Engineer: The target is the FAD assembly factor SdhE from Pseudomonadota.

Target sequence: MTENGTPLASETQTPEKAESLENRRKRLRFRSWHRGTREMDLLMGSFADAHVGGFDHAMLDRFEALLELGDPDLYDWMSGREPVPAEHDNDVMRLLTAFRYTPRQGS

Starting minibinder: QSFEEDLRYKVNRFKKDFGIYKDQGLSREVRIELVEEFIEWIKEKAKDNPELAKELIEELEALLQ

Modelled complex:
């Protein structure tokens, strides 16, 4: 993965939307911190800070779709109160639900 | 009042974080998009309080000067 967008010249002939990977990561991190409720801002924002820097465009597509979901549903899934529906079960969602239970203080 | 205080808190936090991301090089096109999305959110949340909505929207628009 090249962050400055200089892969093979033939591969750059179709730049998607012209938004760089770096800007896309920043935009989605910012959106994660400004969702609505204080608690969800902290949960989603902290997840984004921990993970989004490693996402490629495909994972960012799935994360962006995840961010369009409602906070009550996301909270229920992250807390384990409700199972993730099959239509939302993907690699990014699994990272999100696993984040809820990862110790932040170390061990 | 709880509702108004909550909206002002959210706008103030948005403004703080916006400044940080701007300083980190977030592009102007994305910054416009984020502000406009948040303005639409404010319009919906404060639809029954147009004077508060106008005040907060003006604060948010000032970020793009």
């Amino acid at each position: 993965m090249t962050e400055n967008g200089t892969p093979l010249a033939s591969e750059t002939q179709t730049p998607e939307k012209a938004e760089s990977l770096e800007n896309r990561r920043k935009r989605l991190r910012f959106r994660s911190w400004h969702r609505g409720t204080r608690e969800m801002d902290l949960l989603m924002g902290s997840f984004a800070d921990a993970h989004v820097g490693g996402f490629d465009h495909a994972m960012l597509d799935r994360f962006e779709a995840l961010l369009e979901l409602g906070d009550p549903d996301l909270y229920d899934w992250m807390s384990g109160r409700e199972p993730v529906p099959a239509e939302h079960d993907n690699d990014v969602m699994r990272l999100l639900t696993a984040f809820r239970y990862t110790p932040r203080q170390g061990s | 009042q709880s509702f108004e205080e909550d909206l002002r808190y959210k706008v103030n936090r948005f403004k703080k974080d916006f400044g940080i991301y701007k300083d980190q090089g977030l592009s102007r096109e994305v910054r416009i998009e984020l502000v406009e999305e948040f303005i639409e959110w404010i319009k919906e949340k404060a639809k029954d309080n147009p004077e508060l909505a106008k005040e907060l929207i003006e604060e948010l628009e000032a970020l793009l000067q």

Analyst: All structures and binding outcomes discussed here are computed, not measured.

Engineer: Val30, in the binder's second helix, rests against target Arg27. What does Val30Gln do?

Analyst: It is predicted to impair binding. No reliable pose emerges, so the cause is uncertain, but the longer glutamine may crowd this spot.

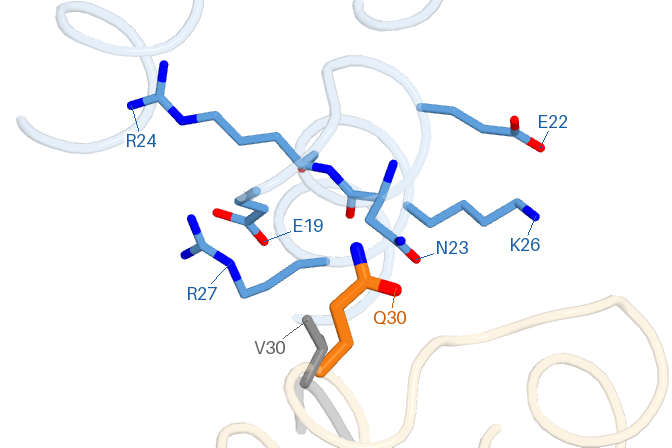
Val30Gln is overlaid on the earlier pose near target Asn23 and Arg27, with the old side chain gray, the new one orange and target residues blue. Each close-up shows one of several predicted models, with close polar atoms joined by dashes; some don't hold up in repeat predictions, and the text doesn't count them.

Engineer: Leu26, in the binder's loop, lies against target Lys26. How does Leu26Trp fare?

Analyst: That variant ranks worse and cannot be placed with confidence. The broad indole ring may not fit where leucine sits.

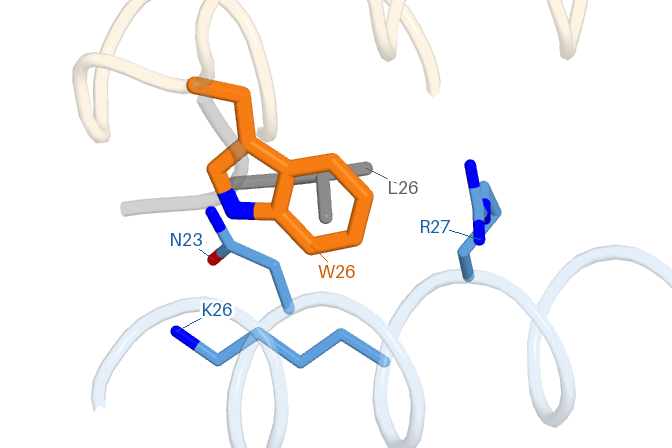
Leu26Trp is shown with target Asn23, Lys26 and Arg27.

Engineer: Back at binder Val30, next to target Arg27, what about Val30Tyr?

Analyst: Predicted binding is greatly reduced. Its contacts are uncertain, but a ring doing even worse than glutamine suggests that space is limited.

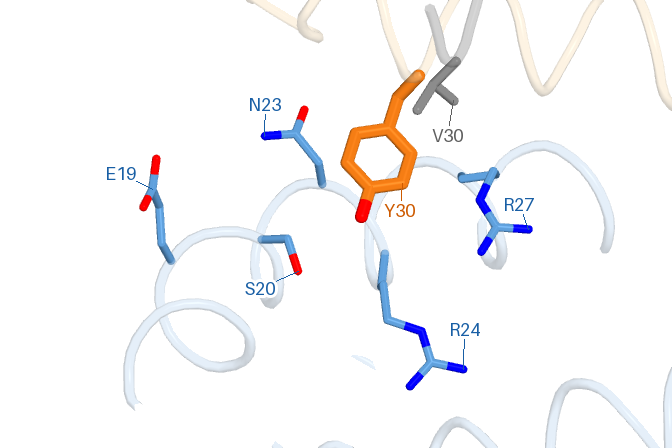
Val30Tyr appears beside target Glu19, Asn23 and Arg27.

Engineer: Gly25 in the binder's loop only grazes target Asn23 and Lys26. What happens with Gly25Gln?

Analyst: Predicted binding is essentially unchanged, so glycine stays. The glutamine leans on target Lys26, and binder Trp41 meets target Gly36. However, binder Tyr21 loses its packing on that lysine, and binder Gln24 its backbone hydrogen bond to it. The gains and losses may cancel.

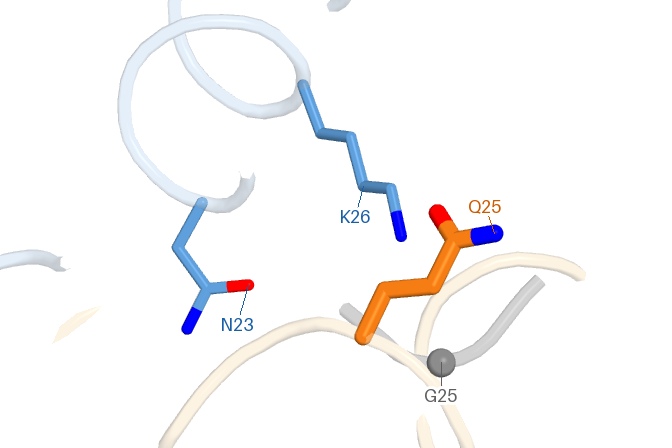
Gly25Gln is drawn with target Asn23 and Lys26.

Engineer: Leu34, in the binder's second helix, touches target Phe30. And Leu34Glu?

Analyst: The replacement is predicted to be harmless, but offers no gain and is not kept. Glutamate still touches target Phe30 and adds a salt bridge to target Arg31, while binder Phe18 loses contact with that ring. The new charge pair may just offset poorer hydrophobic packing.

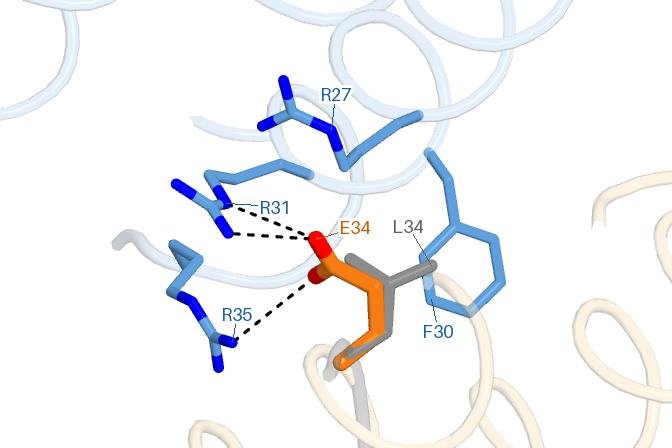
Leu34Glu is shown among target Arg27, Phe30, Arg31 and Arg35.

Engineer: What if Leu26Met changes the binder's loop contact with target Lys26?

Analyst: It is predicted to destabilize the complex, and no dependable pose results. Methionine is also hydrophobic, so leucine's compact, branched shape may be what matters.

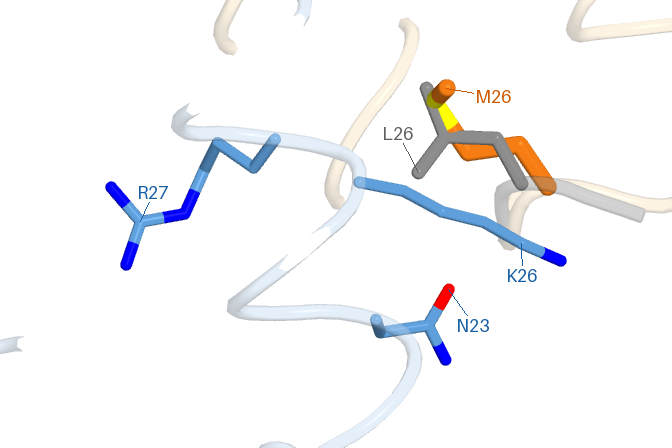
Leu26Met is superimposed on the earlier pose beside target Asn23, Lys26 and Arg27.

Engineer: In the binder's first helix, Phe14 nestles against target Phe30 and His34. How does Phe14Ala compare?

Analyst: It ranks worse, with no trustworthy placement. A lone methyl group probably cannot cover two target rings as phenylalanine does.

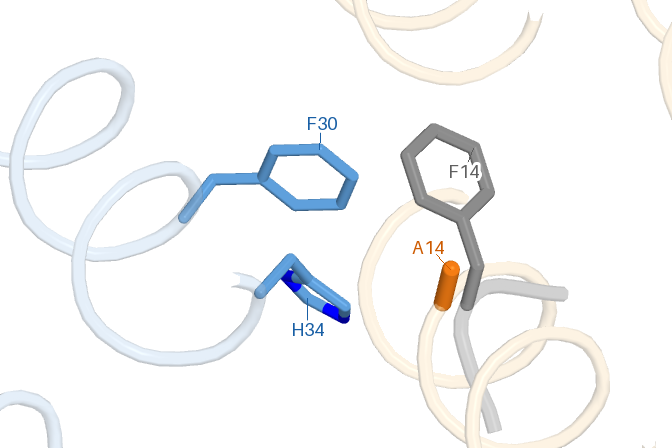
Phe14Ala appears with target Phe30 and His34.

Engineer: Lys10, on the same binder helix, lies against target Gly36 and hydrogen-bonds to its backbone. What does Lys10Ser do?

Analyst: This replacement is predicted to be harmful. The bound arrangement is unclear, but serine, though able to donate a hydrogen bond, is probably too short to reach that backbone.

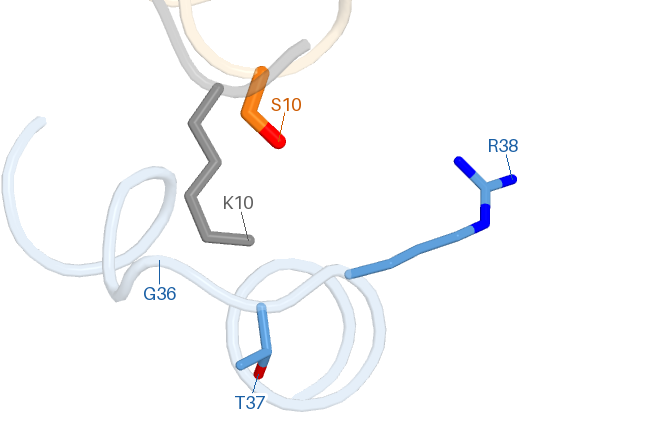
Lys10Ser is drawn near target Gly36, Thr37 and Arg38.

Engineer: And Lys10Glu, at that same contact with target Gly36?

Analyst: Predicted binding is reduced, and the pose is unresolved. Glutamate is longer than serine, but its carboxylate cannot donate a hydrogen bond to a backbone carbonyl, which may be the lysine's main job.

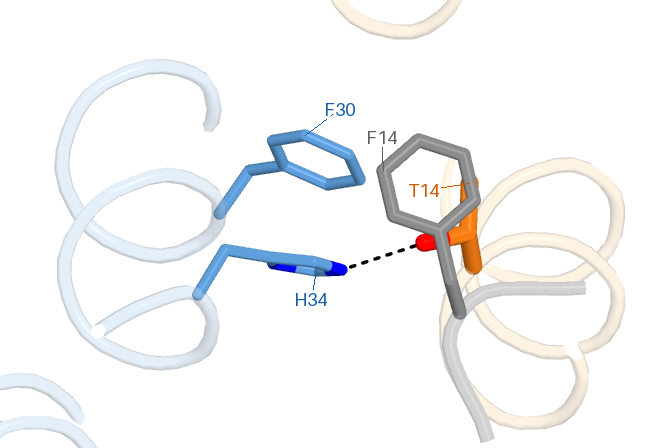
Phe14Thr is shown with target Phe30 and His34.

Engineer: To keep the two positions distinct, Phe14Thr precedes Lys10Glu and replaces the binder ring touching target Phe30 and His34. How does it fare?

Analyst: Phe14Thr is predicted to impair binding, without a reliable pose. Small, polar threonine probably cannot replace the ring's packing surface. Neither it nor the subsequent Lys10Glu is kept.

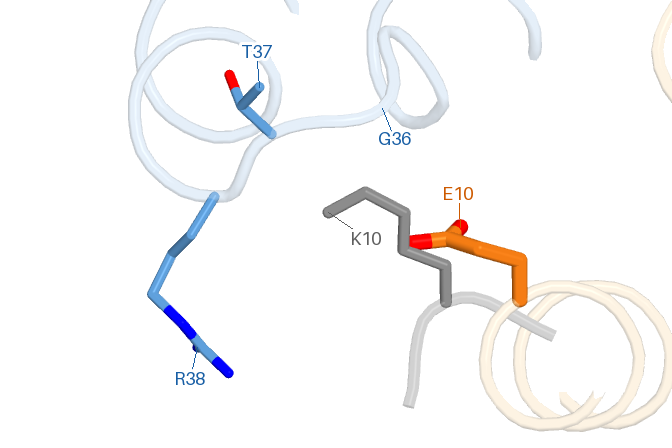
Lys10Glu appears near target Gly36, Thr37 and Arg38.

Engineer: Arg13, in the binder's first helix, hydrogen-bonds to the backbone of target Trp33 and packs against target Asp41, forming a salt bridge. What about Arg13Met?

Analyst: It ranks worse, and its contacts cannot be assigned. Methionine retains much of the length but has neither the charge nor the hydrogen-bond donors, which suggests that arginine's tip matters.

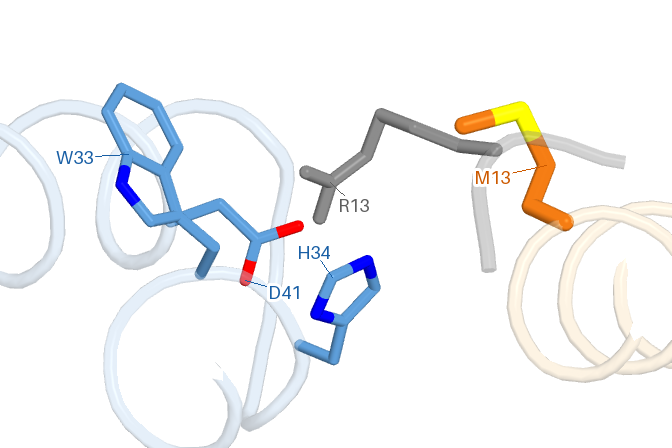
Arg13Met is shown with target Trp33, His34 and Asp41.

Engineer: How does Arg13Asp do at those contacts with target Trp33 and Asp41?

Analyst: It is predicted to destabilize the complex. There is no convincing pose, but aspartate would probably forfeit both polar interactions and may repel target Asp41.

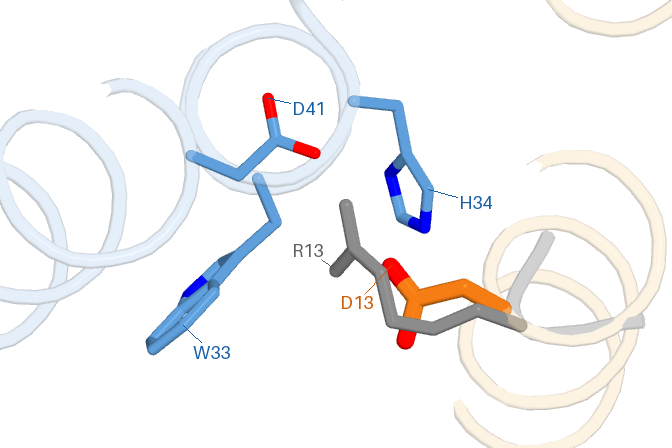
Arg13Asp is overlaid on the earlier pose near target Trp33, His34 and Asp41.

Engineer: The starting design is still the running best, with Val30 against target Arg27. What does Val30Ser do?

Analyst: It is predicted to improve binding greatly and becomes the running best. Serine keeps the contact with target Arg27 and hydrogen-bonds to target Glu19 and Asn23, while binder Leu26 now reaches Arg27 too. Since glutamine and tyrosine both rank worse than valine, polarity alone seems insufficient. This site appears to favor a polar group on a short side chain.

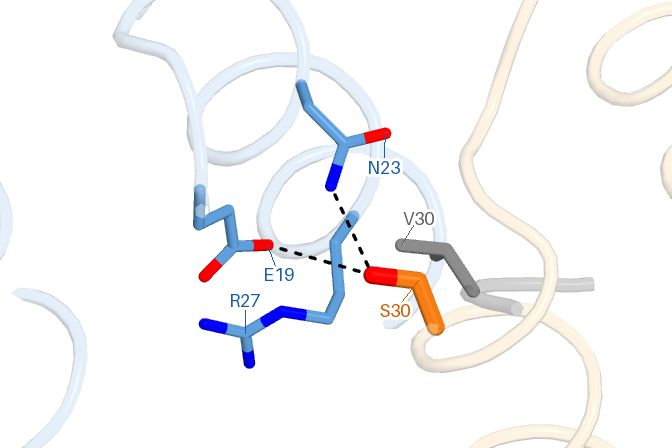
Val30Ser is drawn with target Glu19, Asn23 and Arg27.

Engineer: With Ser30 carried forward, what about Tyr21Gln? That tyrosine, in the binder's first helix, touches target Lys26 and Phe30.

Analyst: Predicted binding is about the same, so tyrosine stays. Glutamine touches target Phe30 but not Lys26. Binder Asp6 gains a salt bridge to target Arg38, and binder Tyr9 packs against that arginine. Binder Lys10 trades its packing on target Gly36 for a salt bridge to target Asp41. These gains may compensate for the missing ring.

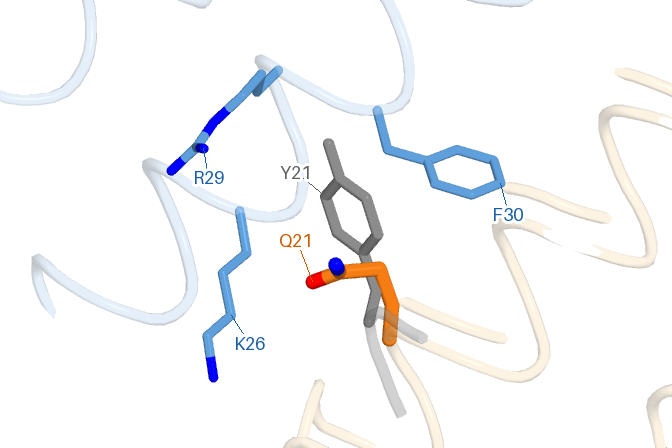
Tyr21Gln appears beside target Lys26, Arg29 and Phe30.

Engineer: Binder Leu26 now touches both target Lys26 and Arg27. How does Leu26Met fare in this setting?

Analyst: It ranks far worse than the running best and has no dependable placement. Losing in both backgrounds strengthens the inference that this loop position depends on leucine's shape.

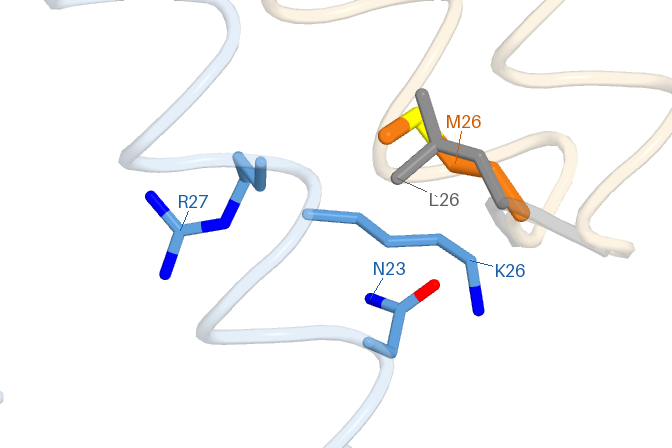
Leu26Met is laid over the earlier pose with target Asn23, Lys26 and Arg27.

Engineer: What happens with Phe14Asp, where the binder's ring meets target Phe30 and His34?

Analyst: That replacement is predicted to be very harmful, and the pose is uncertain. Like alanine and threonine, aspartate removes the ring, and burying its charge beside target Phe30 would probably be costly.

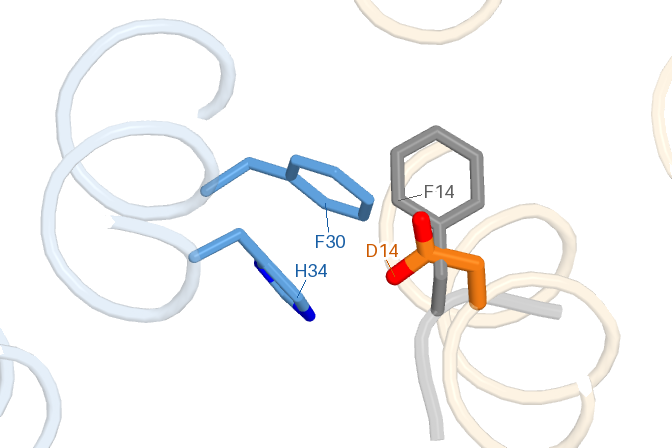
Phe14Asp is superimposed on the earlier pose beside target Phe30 and His34.

Engineer: Phe18, in the binder's first helix, also touches target Phe30. What does Phe18Ile do?

Analyst: Predicted binding is improved, and Ile18 joins Ser30 in the running best. Isoleucine touches the same target ring, so the contacts do not explain the gain. A smaller hydrophobic side chain may simply fit more comfortably.

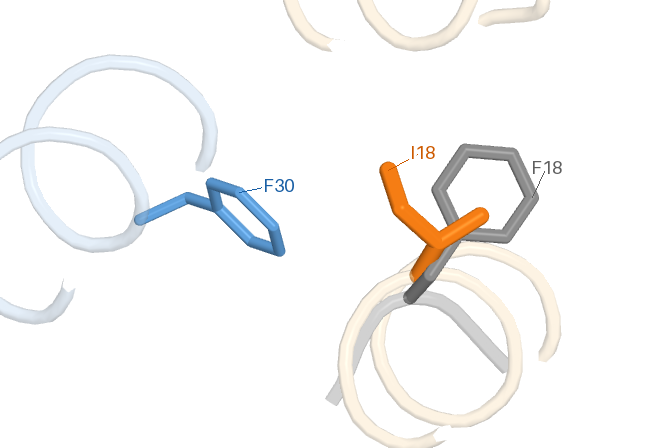
Phe18Ile is shown with target Phe30.

Engineer: Binder Tyr21 still lies against target Lys26 and Phe30. And Tyr21Asp?

Analyst: It is predicted to impair binding severely, with no reliable pose. Because neutral glutamine is tolerated, the likely trouble is aspartate's shorter reach or its charge beside target Phe30, despite the nearby lysine.

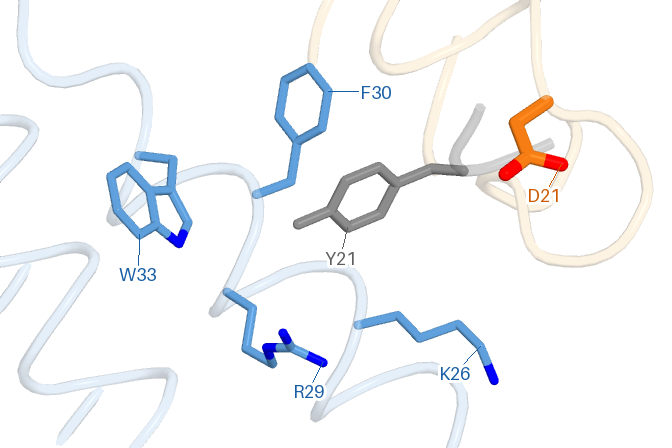
Tyr21Asp is overlaid on the earlier pose near target Lys26, Arg29, Phe30 and Trp33.

Engineer: Which design is best overall?

Analyst: The one carrying Val30Ser and Phe18Ile. It ranks far better than the start, and its interface is predicted with confidence.

Final sequence: QSFEEDLRYKVNRFKKDIGIYKDQGLSRESRIELVEEFIEWIKEKAKDNPELAKELIEELEALLQ

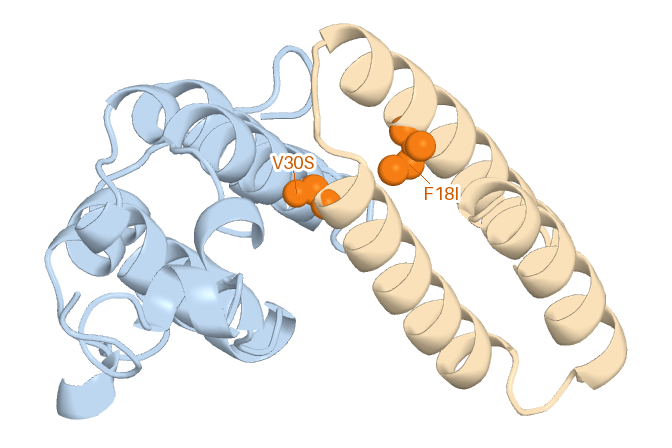
The final complex shows the target in pale blue and the binder in pale orange, with Val30Ser and Phe18Ile as orange spheres.

Engineer: What does this target want from a binder?

Analyst: The predictions favor hydrophobic cover around target Phe30, supplied by binder Phe14, Ile18, Tyr21 and Leu34. Position 14 does best with its ring, and position 18 prefers isoleucine to phenylalanine. Glutamine is tolerated at 21, as is glutamate at 34, where it can pair with target Arg31.

On one side of that patch, the predictions favor long, positive hydrogen-bond donors: binder Lys10 for the backbone of target Gly36, and binder Arg13 for target Trp33 and Asp41. On the other, they favor binder Leu26 against target Lys26 and Arg27, with small, polar Ser30 bonding to target Glu19 and Asn23. The modelled interface also pairs binder Asp17, Ser27, Glu33 and Glu37 with target His34, Asn23, Arg27 and Arg31, respectively, though no variant tests those positions.

In the binder, the predictions argue against larger residues at 30, methionine or tryptophan at 26, small residues at 14, aspartate at 21, and removing or reversing the positive charge at 10 or 13.